A glutamate on a helix sits in the middle of this binding site, with arginines and a hydrophobic patch close by. It belongs to the target, a bacterial 4Fe4S-binding SPASM domain-containing protein, and the binder is a nanobody.

Target sequence: MSRRPPCAGLWNTPMVHVDGDLTTCCLDEHLENRLGNLREHSLAELWEGETIQRWRLAQVEGRFEDSGPLCTRCNWQSAGAYPPDKVQAWLRRFRDRHGS

Starting nanobody: QVQLVESGGGLVRTGGSLRLSCAASGSDDIFALMKWYRQAPGLQREWIATIYISGIVKYASSVEGRFTGSRENEETVYLYLNNLEPEDTAVYYCEVFSLLNYRYYWGQGTQVTVSS

Predicted structure:
């Protein structure tokens, strides 16, 4: 457990508050990881957008200070980790979109 | 398994420059970080740079401004050593982090010798 893994929530948990605000975590009571509002943007637009992709990459690289603000204070040892094989597949697709 | 080959070391005069290379291989691995360390005779290994897959590079204060890291791809990084001084004489090591194995691997190193 020497290295914090990427949080599964950044891929699997698009959480929507009652007023339409989208975040990455069910524990984000104060919307620190707010990605936008679904009355103004589609889920696909926000969940595939530049902000969350930057946060995902930062976590894959272990740079949690550069990811979602909530994640810097997270009890991550109790949180679900994004599986290594899925992280690698995501990173491969990310590189294909940005490496050409 | 993951195999690392450092190269590019050699003998250079004070004020000179070298480019070190680190090539990592391991079947399906993507290496999220690649790090450079060095170890001078009789001293502890010193971290000098981390090169992320994003292209971000972090440096130890001892080399910032003189050394430049870059990433060619997920398996290969370079370290450009500029304005070399005799104090930079050391074996330079590469370390990678394997996403698939969730562990670090390191190589055998490449010697850099800076003469006055």
């Amino acid at each position: 457990m020497s290295r914090r893994p990427p949080c599964a929530g950044l891929w699997n948990t698009p959480m929507v508050h009652v007023d339409g605000d989208l975040t990455t975590c069910c524990l984000d009571e104060h919307l620190e990881n707010r990605l936008g509002n679904l009355r103004e943007h589609s889920l696909a637009e926000l969940w595939e957008g530049e902000t969350i992709q930057r946060w995902r990459l930062a976590q894959v690289e272990g740079r949690f200070e550069d990811s979602g603000p909530l994640c810097t204070r997270c009890n991550w040892q109790s949180a679900g980790a994004y599986p290594p094989d899925k992280v690698q597949a995501w990173l491969r697709r990310f590189r294909d979109r940005h490496g050409s | 398994q993951v195999q690392l080959v450092e190269s590019g070391g050699g003998l250079v005069r004070t004020g000179g420059s070298l480019r070190l290379s680190c090539a990592a291989s391991g079947s399906d691995d993507i290496f999220a970080l690649m790090k450079w360390y060095r170890q001078a005779p009789g001293l502890q290994r010193e971290w000098i740079a981390t090169i992320y897959i994003s292209g971000i590079v972090k440096y130890a204060s001892s080399v910032e401004g003189r050394f430049t890291g870059s990433r060619e791809n997920e398996e290969t990084v370079y370290l450009y050593l500029n304005n070399l001084e005799p104090e930079d004489t050391a074996v330079y090591y590469c370390e990678v982090f394997s996403l698939l194995n969730y562990r670090y691997y390191w190589g055998q190193g490449t010697q850099v010798t800076v003469s006055s």

Every structure and outcome here is computed, so treat each as a plausible prediction that no measurement has checked. Numbering runs sequentially along each chain, not by an antibody scheme.

The nanobody's CDR2 loop surrounds that glutamate, target E61. CDR1 lies against target Q88, L91 and R92, while CDR3 reaches target R3, V87 and Q88. Each trial makes substitutions in the working design, the best so far.

## Trial 1

Do A32→E and L100→Q favour or disfavour binding?

Prediction: They disfavour it.

Binder A32 grazes target V60 and E61, and binder L100 rests on target Q88. The variant has no reliable pose, though a new negative charge beside E61 is a plausible liability.

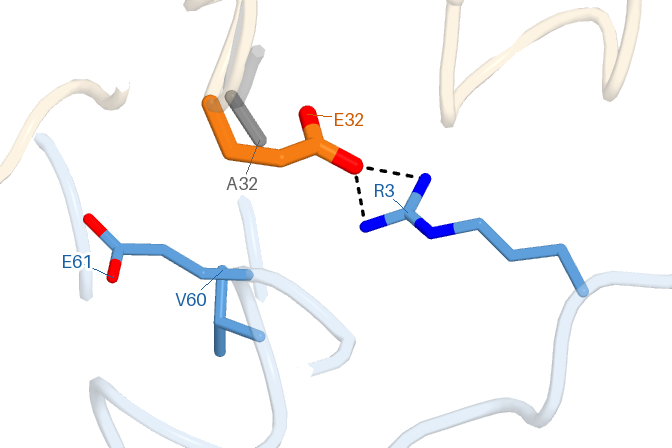
A32→E near target R3, V60 and E61, with the old side chain gray, the new one orange and target residues blue. The close-ups each come from a single predicted structure, whose polar contacts are dashed; the text goes by what most predictions agree on, which may be fewer bonds.

## Trial 2

Could A32→S, Y52→F and S54→T cost the binder some grip?

Prediction: Yes, the grip loosens greatly.

Binder Y52 lies against target E61 and R63, and binder S54 hydrogen-bonds to E61. These modest substitutions leave no dependable pose, suggesting an exacting fit around the glutamate.

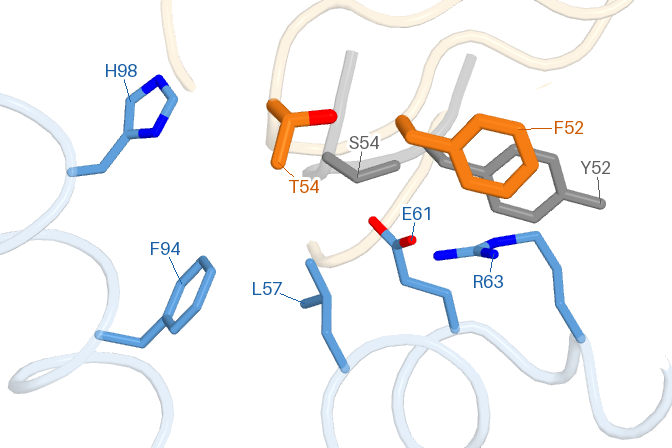
S54→T and Y52→F near target L57, E61 and R63.

## Trial 3

Would ordering L99→I with Y102→G give me a better binder?

Prediction: Yes, a better binder.

Isoleucine, branching nearer the backbone, keeps leucine's contact with target V87 and adds P84, which probably suits this hydrophobic spot. Glycine gives up only a faint touch on target R3. Both substitutions carry forward.

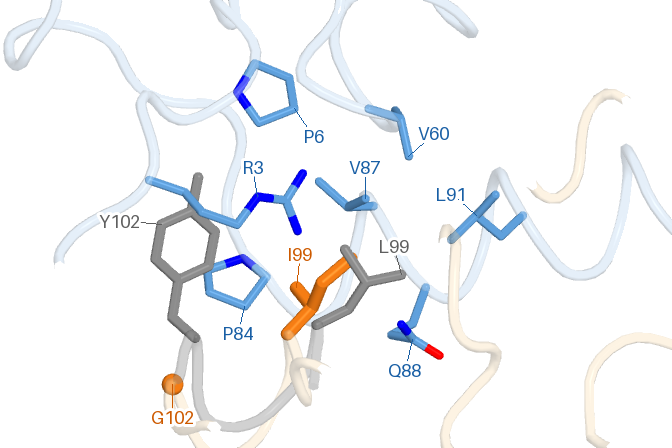
L99→I and Y102→G near target R3, P84 and V87.

## Trial 4

Assume I30→L, L33→A and F97→Y are introduced. Does binding drop?

Prediction: No, it rises.

Binder L30 keeps target Q88, L91 and R92 and adds R95. Alanine sheds marginal contacts, tyrosine leans on target R3 as phenylalanine does, and binder L100 gains target D85. Broader helix packing may explain the gain, and all three join the working design.

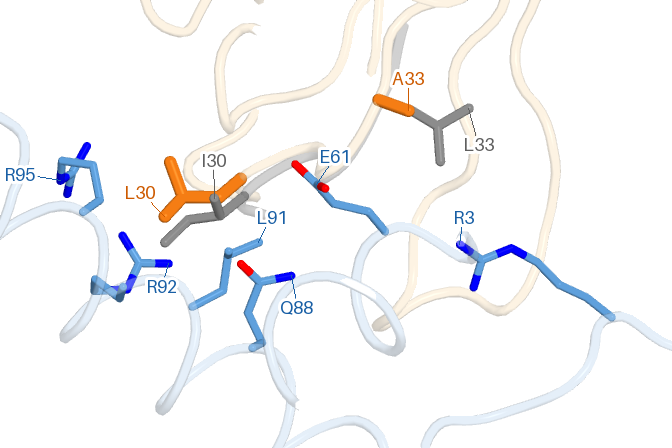
I30→L and L33→A near target E61, L91, R92 and R95.

## Trial 5

Do A32→K, I99→N and L100→N affect binding at all?

Prediction: Yes, they weaken it sharply.

No trustworthy pose emerges. Lysine may crowd target V60 and E61, where alanine fits, and polar asparagine seems a poor replacement for isoleucine against target P84 and V87.

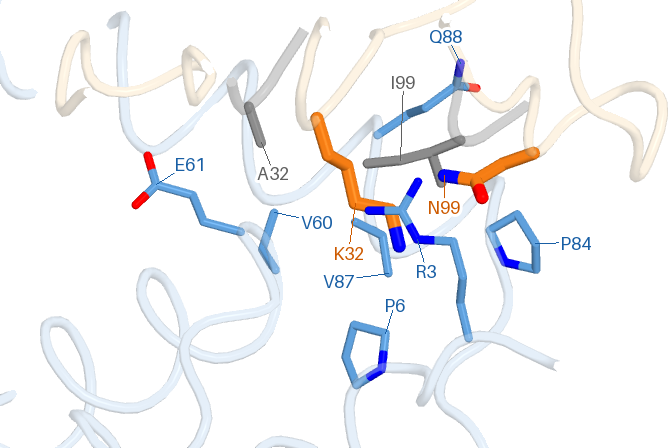
A32→K and I99→N near target V60, E61, P84 and V87.

## Trial 6

Is binding favoured or disfavoured by S54→W and Y97→R?

Prediction: It is disfavoured.

Tryptophan reaches target F94 and H98 but forfeits serine's hydrogen bonds to E61. Arginine leaves target R3 to hydrogen-bond with the target backbone at R4 and V60. The binder shifts, losing CDR1's hydrogen bonds to target Q88 and R92, apparently a poor trade.

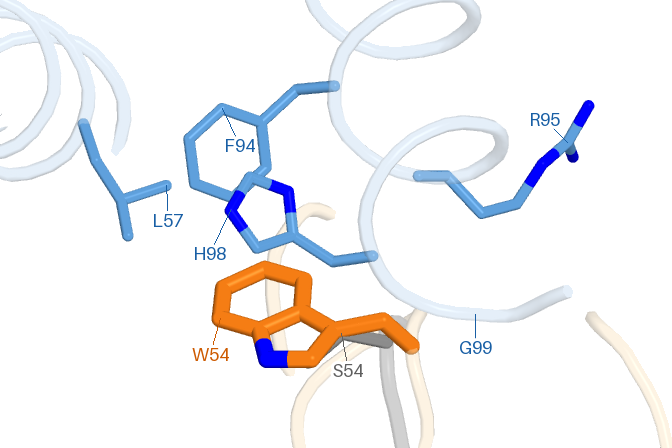
S54→W near target L57, F94 and H98, with the old binder overlaid on the new pose.

## Trial 7

Could K58→D and L100→F loosen the binder's hold?

Prediction: Yes, severely.

Binder K58 forms salt bridges with target E65 and D66, whereas aspartate, sharing their charge, makes no lasting contact. Phenylalanine only skims target D85 and Q88, where leucine packs. The charge reversal is the likelier culprit.

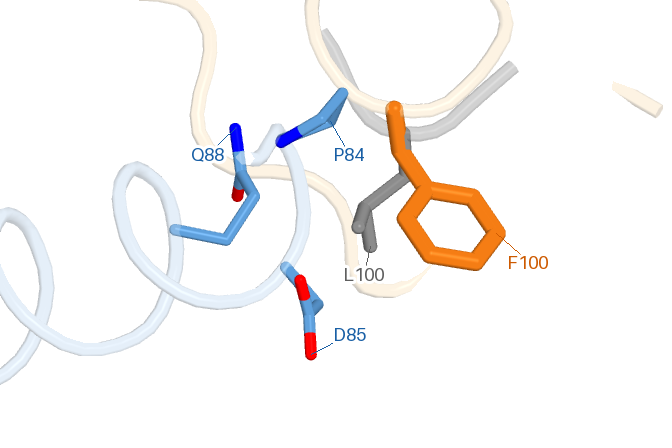
L100→F near target P84, D85 and Q88.

## Trial 8

Would I get a better binder by ordering L30→W and S54→D?

Prediction: No, a much worse one.

Tryptophan keeps leucine's partners. Aspartate abandons target E61 for a salt bridge with target R54, and binder I53 loses E61 too. Repulsion between the two acids may be displacing CDR2.

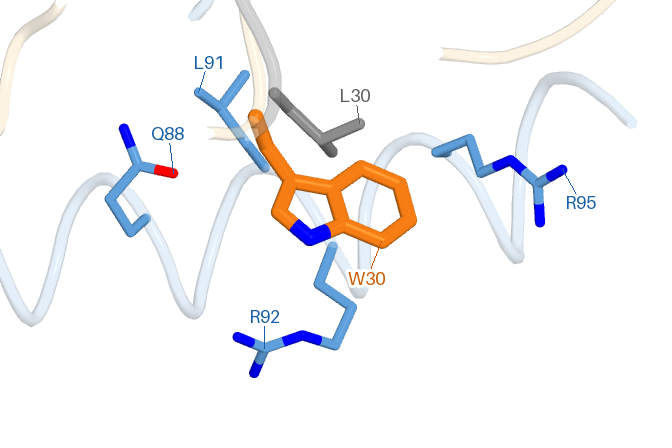
L30→W near target Q88, L91, R92 and R95.

## Trial 9

Suppose I53→T and Y97→M go in. Is binding expected to fall?

Prediction: Yes, steeply.

Binder I53 packs against target E61 and L91, and binder Y97 against target R3. Neither replacement holds a steady contact, and the binder moves, perhaps because it loses two footholds at once.

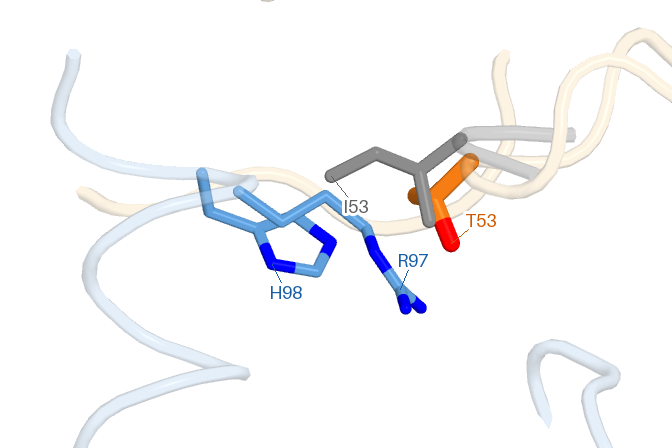
I53→T near target R97 and H98, with the old binder overlaid on the new pose.

## Trial 10

Do D28→V and I53→L make any difference to binding?

Prediction: Yes, they weaken it.

Both positions keep their backbone hydrogen bonds. Leucine no longer packs against target E61, and binder E74 loses its packing on target R95, but these small changes don't clearly explain the result.

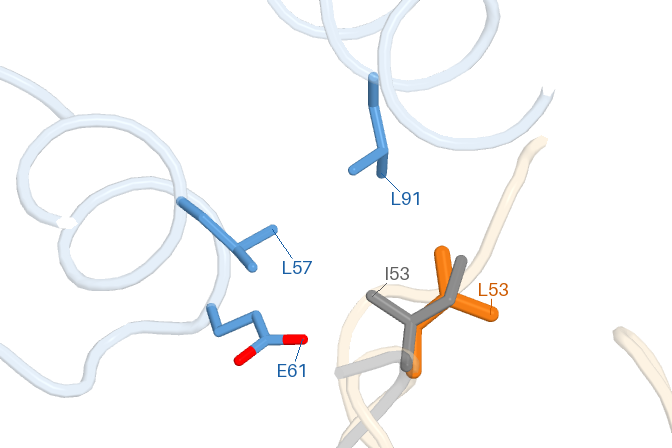
I53→L near target L57, E61 and L91.

## Trial 11

Do A33→D and Y97→G work for or against binding?

Prediction: They work for it.

Where alanine has no steady partner, aspartate forms a salt bridge with target R3 and touches E61. Removing tyrosine may let the target's N-terminus settle closer: binder G102 now hydrogen-bonds to R3, backbone to backbone, and binder Y104 meets target S2. CDR1 loses some other contacts, but both substitutions carry forward.

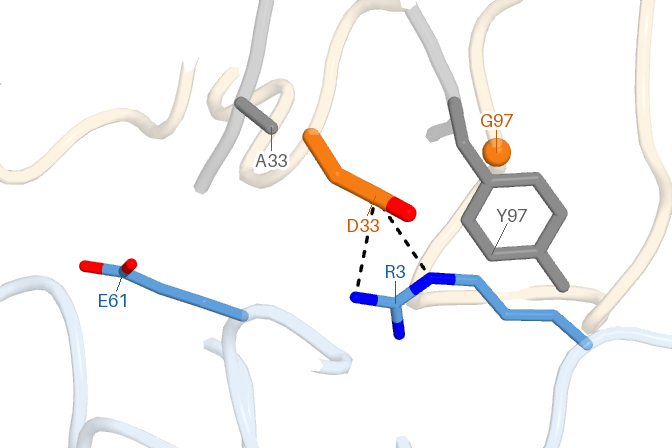
A33→D and Y97→G near target R3 and E61.

## Trial 12

Could I53→P and L100→F cost the binder any grip?

Prediction: No, the grip stays about as before.

Proline keeps target E61 but drops L91 and R95. Phenylalanine adds target P84, and backbone hydrogen bonds form elsewhere with target M1 and E61. Gains and losses seem to cancel, and the working design is unchanged.

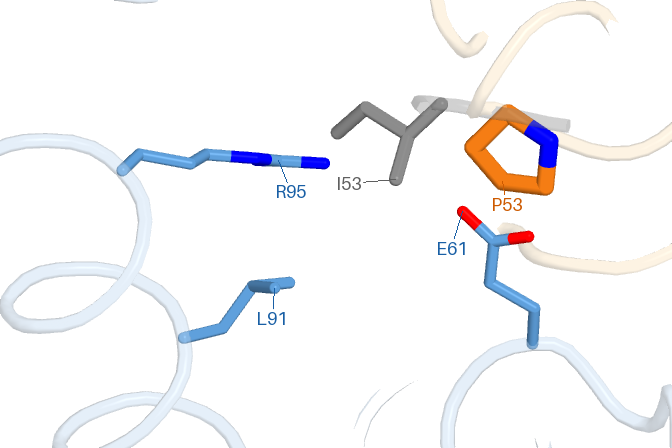
I53→P near target E61, L91 and R95.

## Trial 13

Would ordering A32→F, L100→S and Y104→F improve my binder?

Prediction: No, it would be far worse.

The variant cannot be placed with confidence. A ring may be too bulky where binder A32 meets target E61, and serine offers target Q88 less surface than leucine.

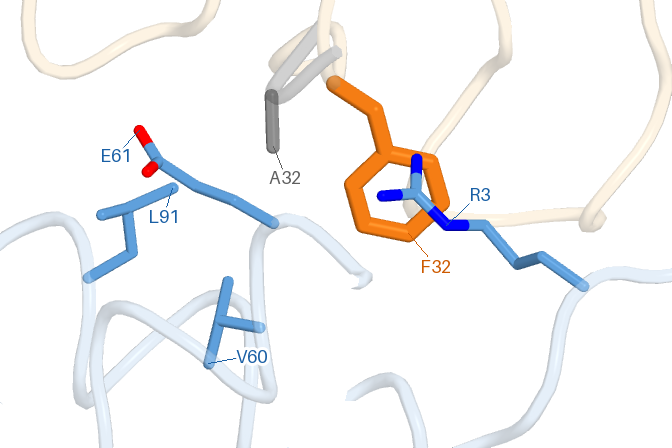
A32→F near target V60, E61 and L91.

## Trial 14

Assume Y52→R, I53→V and I99→F are made. Does binding decline?

Prediction: Yes, by a lot.

Arginine puts a positive charge where binder Y52 lies on target R63, and phenylalanine may overfill the space by target V87 and Q88. With no reliable pose, both explanations remain guesses.

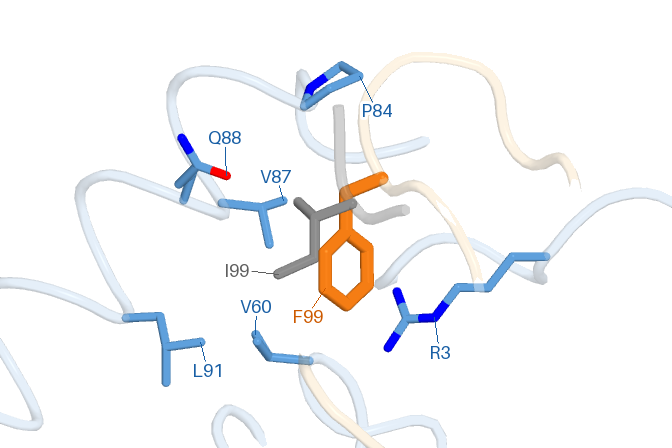
I99→F near target P84, V87 and Q88, overlaid on the earlier design's pose.

## Trial 15

Do D33→Y and I53→K do anything to binding?

Prediction: Yes, they weaken it greatly.

Tyrosine cannot replace aspartate's salt bridge to target R3, and lysine brings positive charge to where isoleucine meets target L91 and R95. Either might explain why no convincing pose appears.

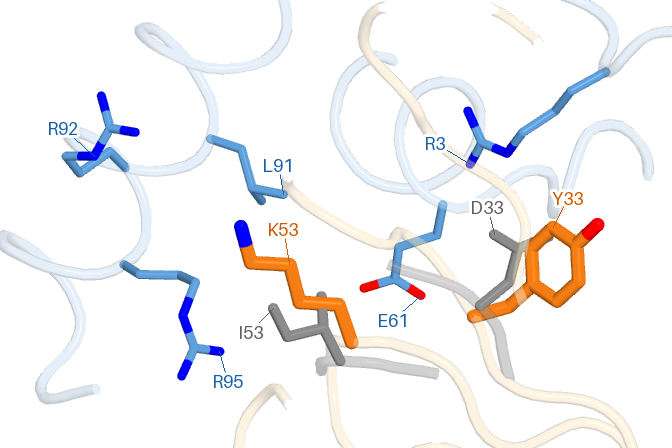
D33→Y and I53→K near target R3, E61 and R95, overlaid on the earlier design's pose.

## Trial 16

Do L30→V, A32→I and Y52→T favour or disfavour binding?

Prediction: They strongly disfavour it.

The pose becomes uncertain. Valine may fall short of target L91 and R92, isoleucine may crowd target E61, and threonine lacks the ring that covers target R63.

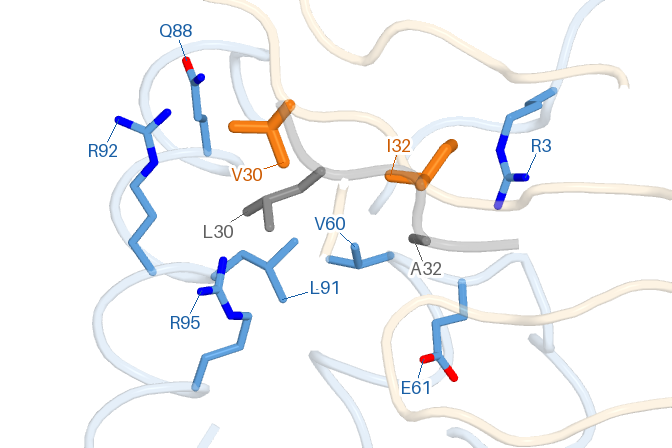
L30→V and A32→I near target E61, L91 and R92, overlaid on the earlier design's pose.

## Trial 17

Might D29→N, Y52→N and G102→S slacken the grip?

Prediction: Yes, drastically.

No dependable pose results. Binder D29 only brushes target Q88, so suspicion falls on losing the tyrosine ring or disturbing the glycine's backbone bond to target R3.

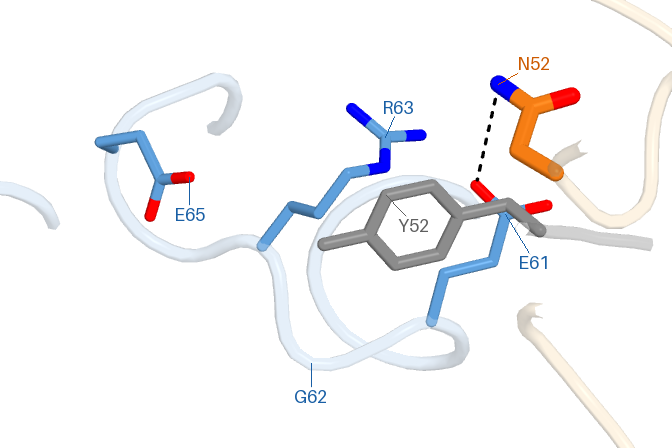
Y52→N near target E61, G62, R63 and E65.

## Trial 18

Would D29→I, K58→H and L100→G buy me a better binder?

Prediction: No, a far worse one.

Isoleucine finds no steady partner, and glycine gives up target Q88. Histidine, shorter than lysine and mostly uncharged, loses the salt bridges to target E65 and D66, again suggesting that they matter.

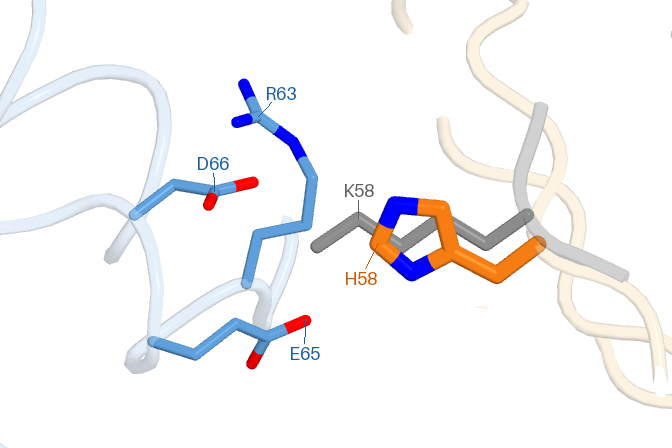
K58→H near target R63, E65 and D66.

## Trial 19

Suppose Y52→N and Y104→W are introduced. Does binding drop?

Prediction: Yes, sharply.

Asparagine removes the ring against target E61 and R63, while tryptophan enlarges the one against target S2 and R3. The pose is unreliable, as in every variant replacing binder Y52, which makes that loss the stronger suspect.

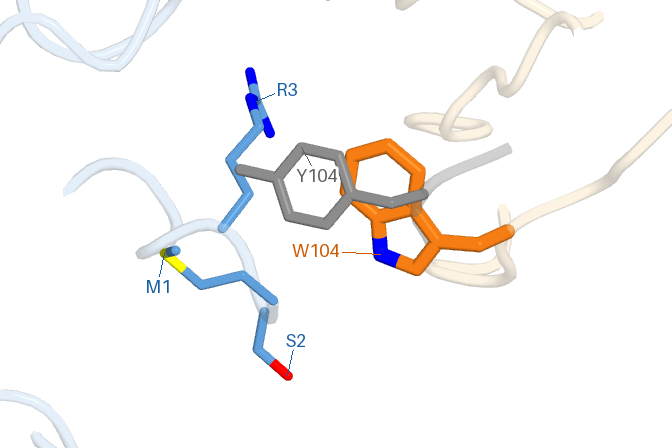
Y104→W near target M1, S2 and R3, overlaid on the earlier design's pose.

## What this target wants

The best design comes from trial 11 and is predicted to bind far better than the start. It carries I30→L, L33→D, F97→G, L99→I and Y102→G.

Final sequence: QVQLVESGGGLVRTGGSLRLSCAASGSDDLFADMKWYRQAPGLQREWIATIYISGIVKYASSVEGRFTGSRENEETVYLYLNNLEPEDTAVYYCEVGSILNGRYYWGQGTQVTVSS

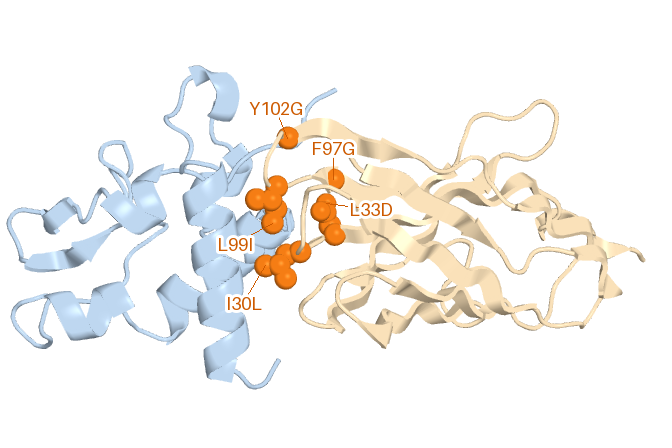
The final complex, with the target pale blue, the binder pale orange and side chains that differ from the start as orange spheres.

Substitutions always come in groups here, so preferences at single positions are inferences. Around target E61, the predictions favour a binder with small A32, aromatic Y52 and hydrogen-bonding S54. Binder I53 spans target E61, L91 and R95, although proline is tolerated there alongside L100→F.

They also favour matched charges: binder D33 with target R3, binder K58 with target E65 and D66, and the unvaried binder E74 with target R95. Hydrophobic binder residues L30, I99 and L100 cover the target's helix from V87 to R92, while glycines at binder positions 97 and 102 appear to leave room for its N-terminus.

The changes to avoid in the binder, on these predictions, are bulk or charge at 32, losing the tyrosine at 52, a large or acidic residue at 54, losing the positive charge at 58, and polar or tiny side chains at 99 and 100.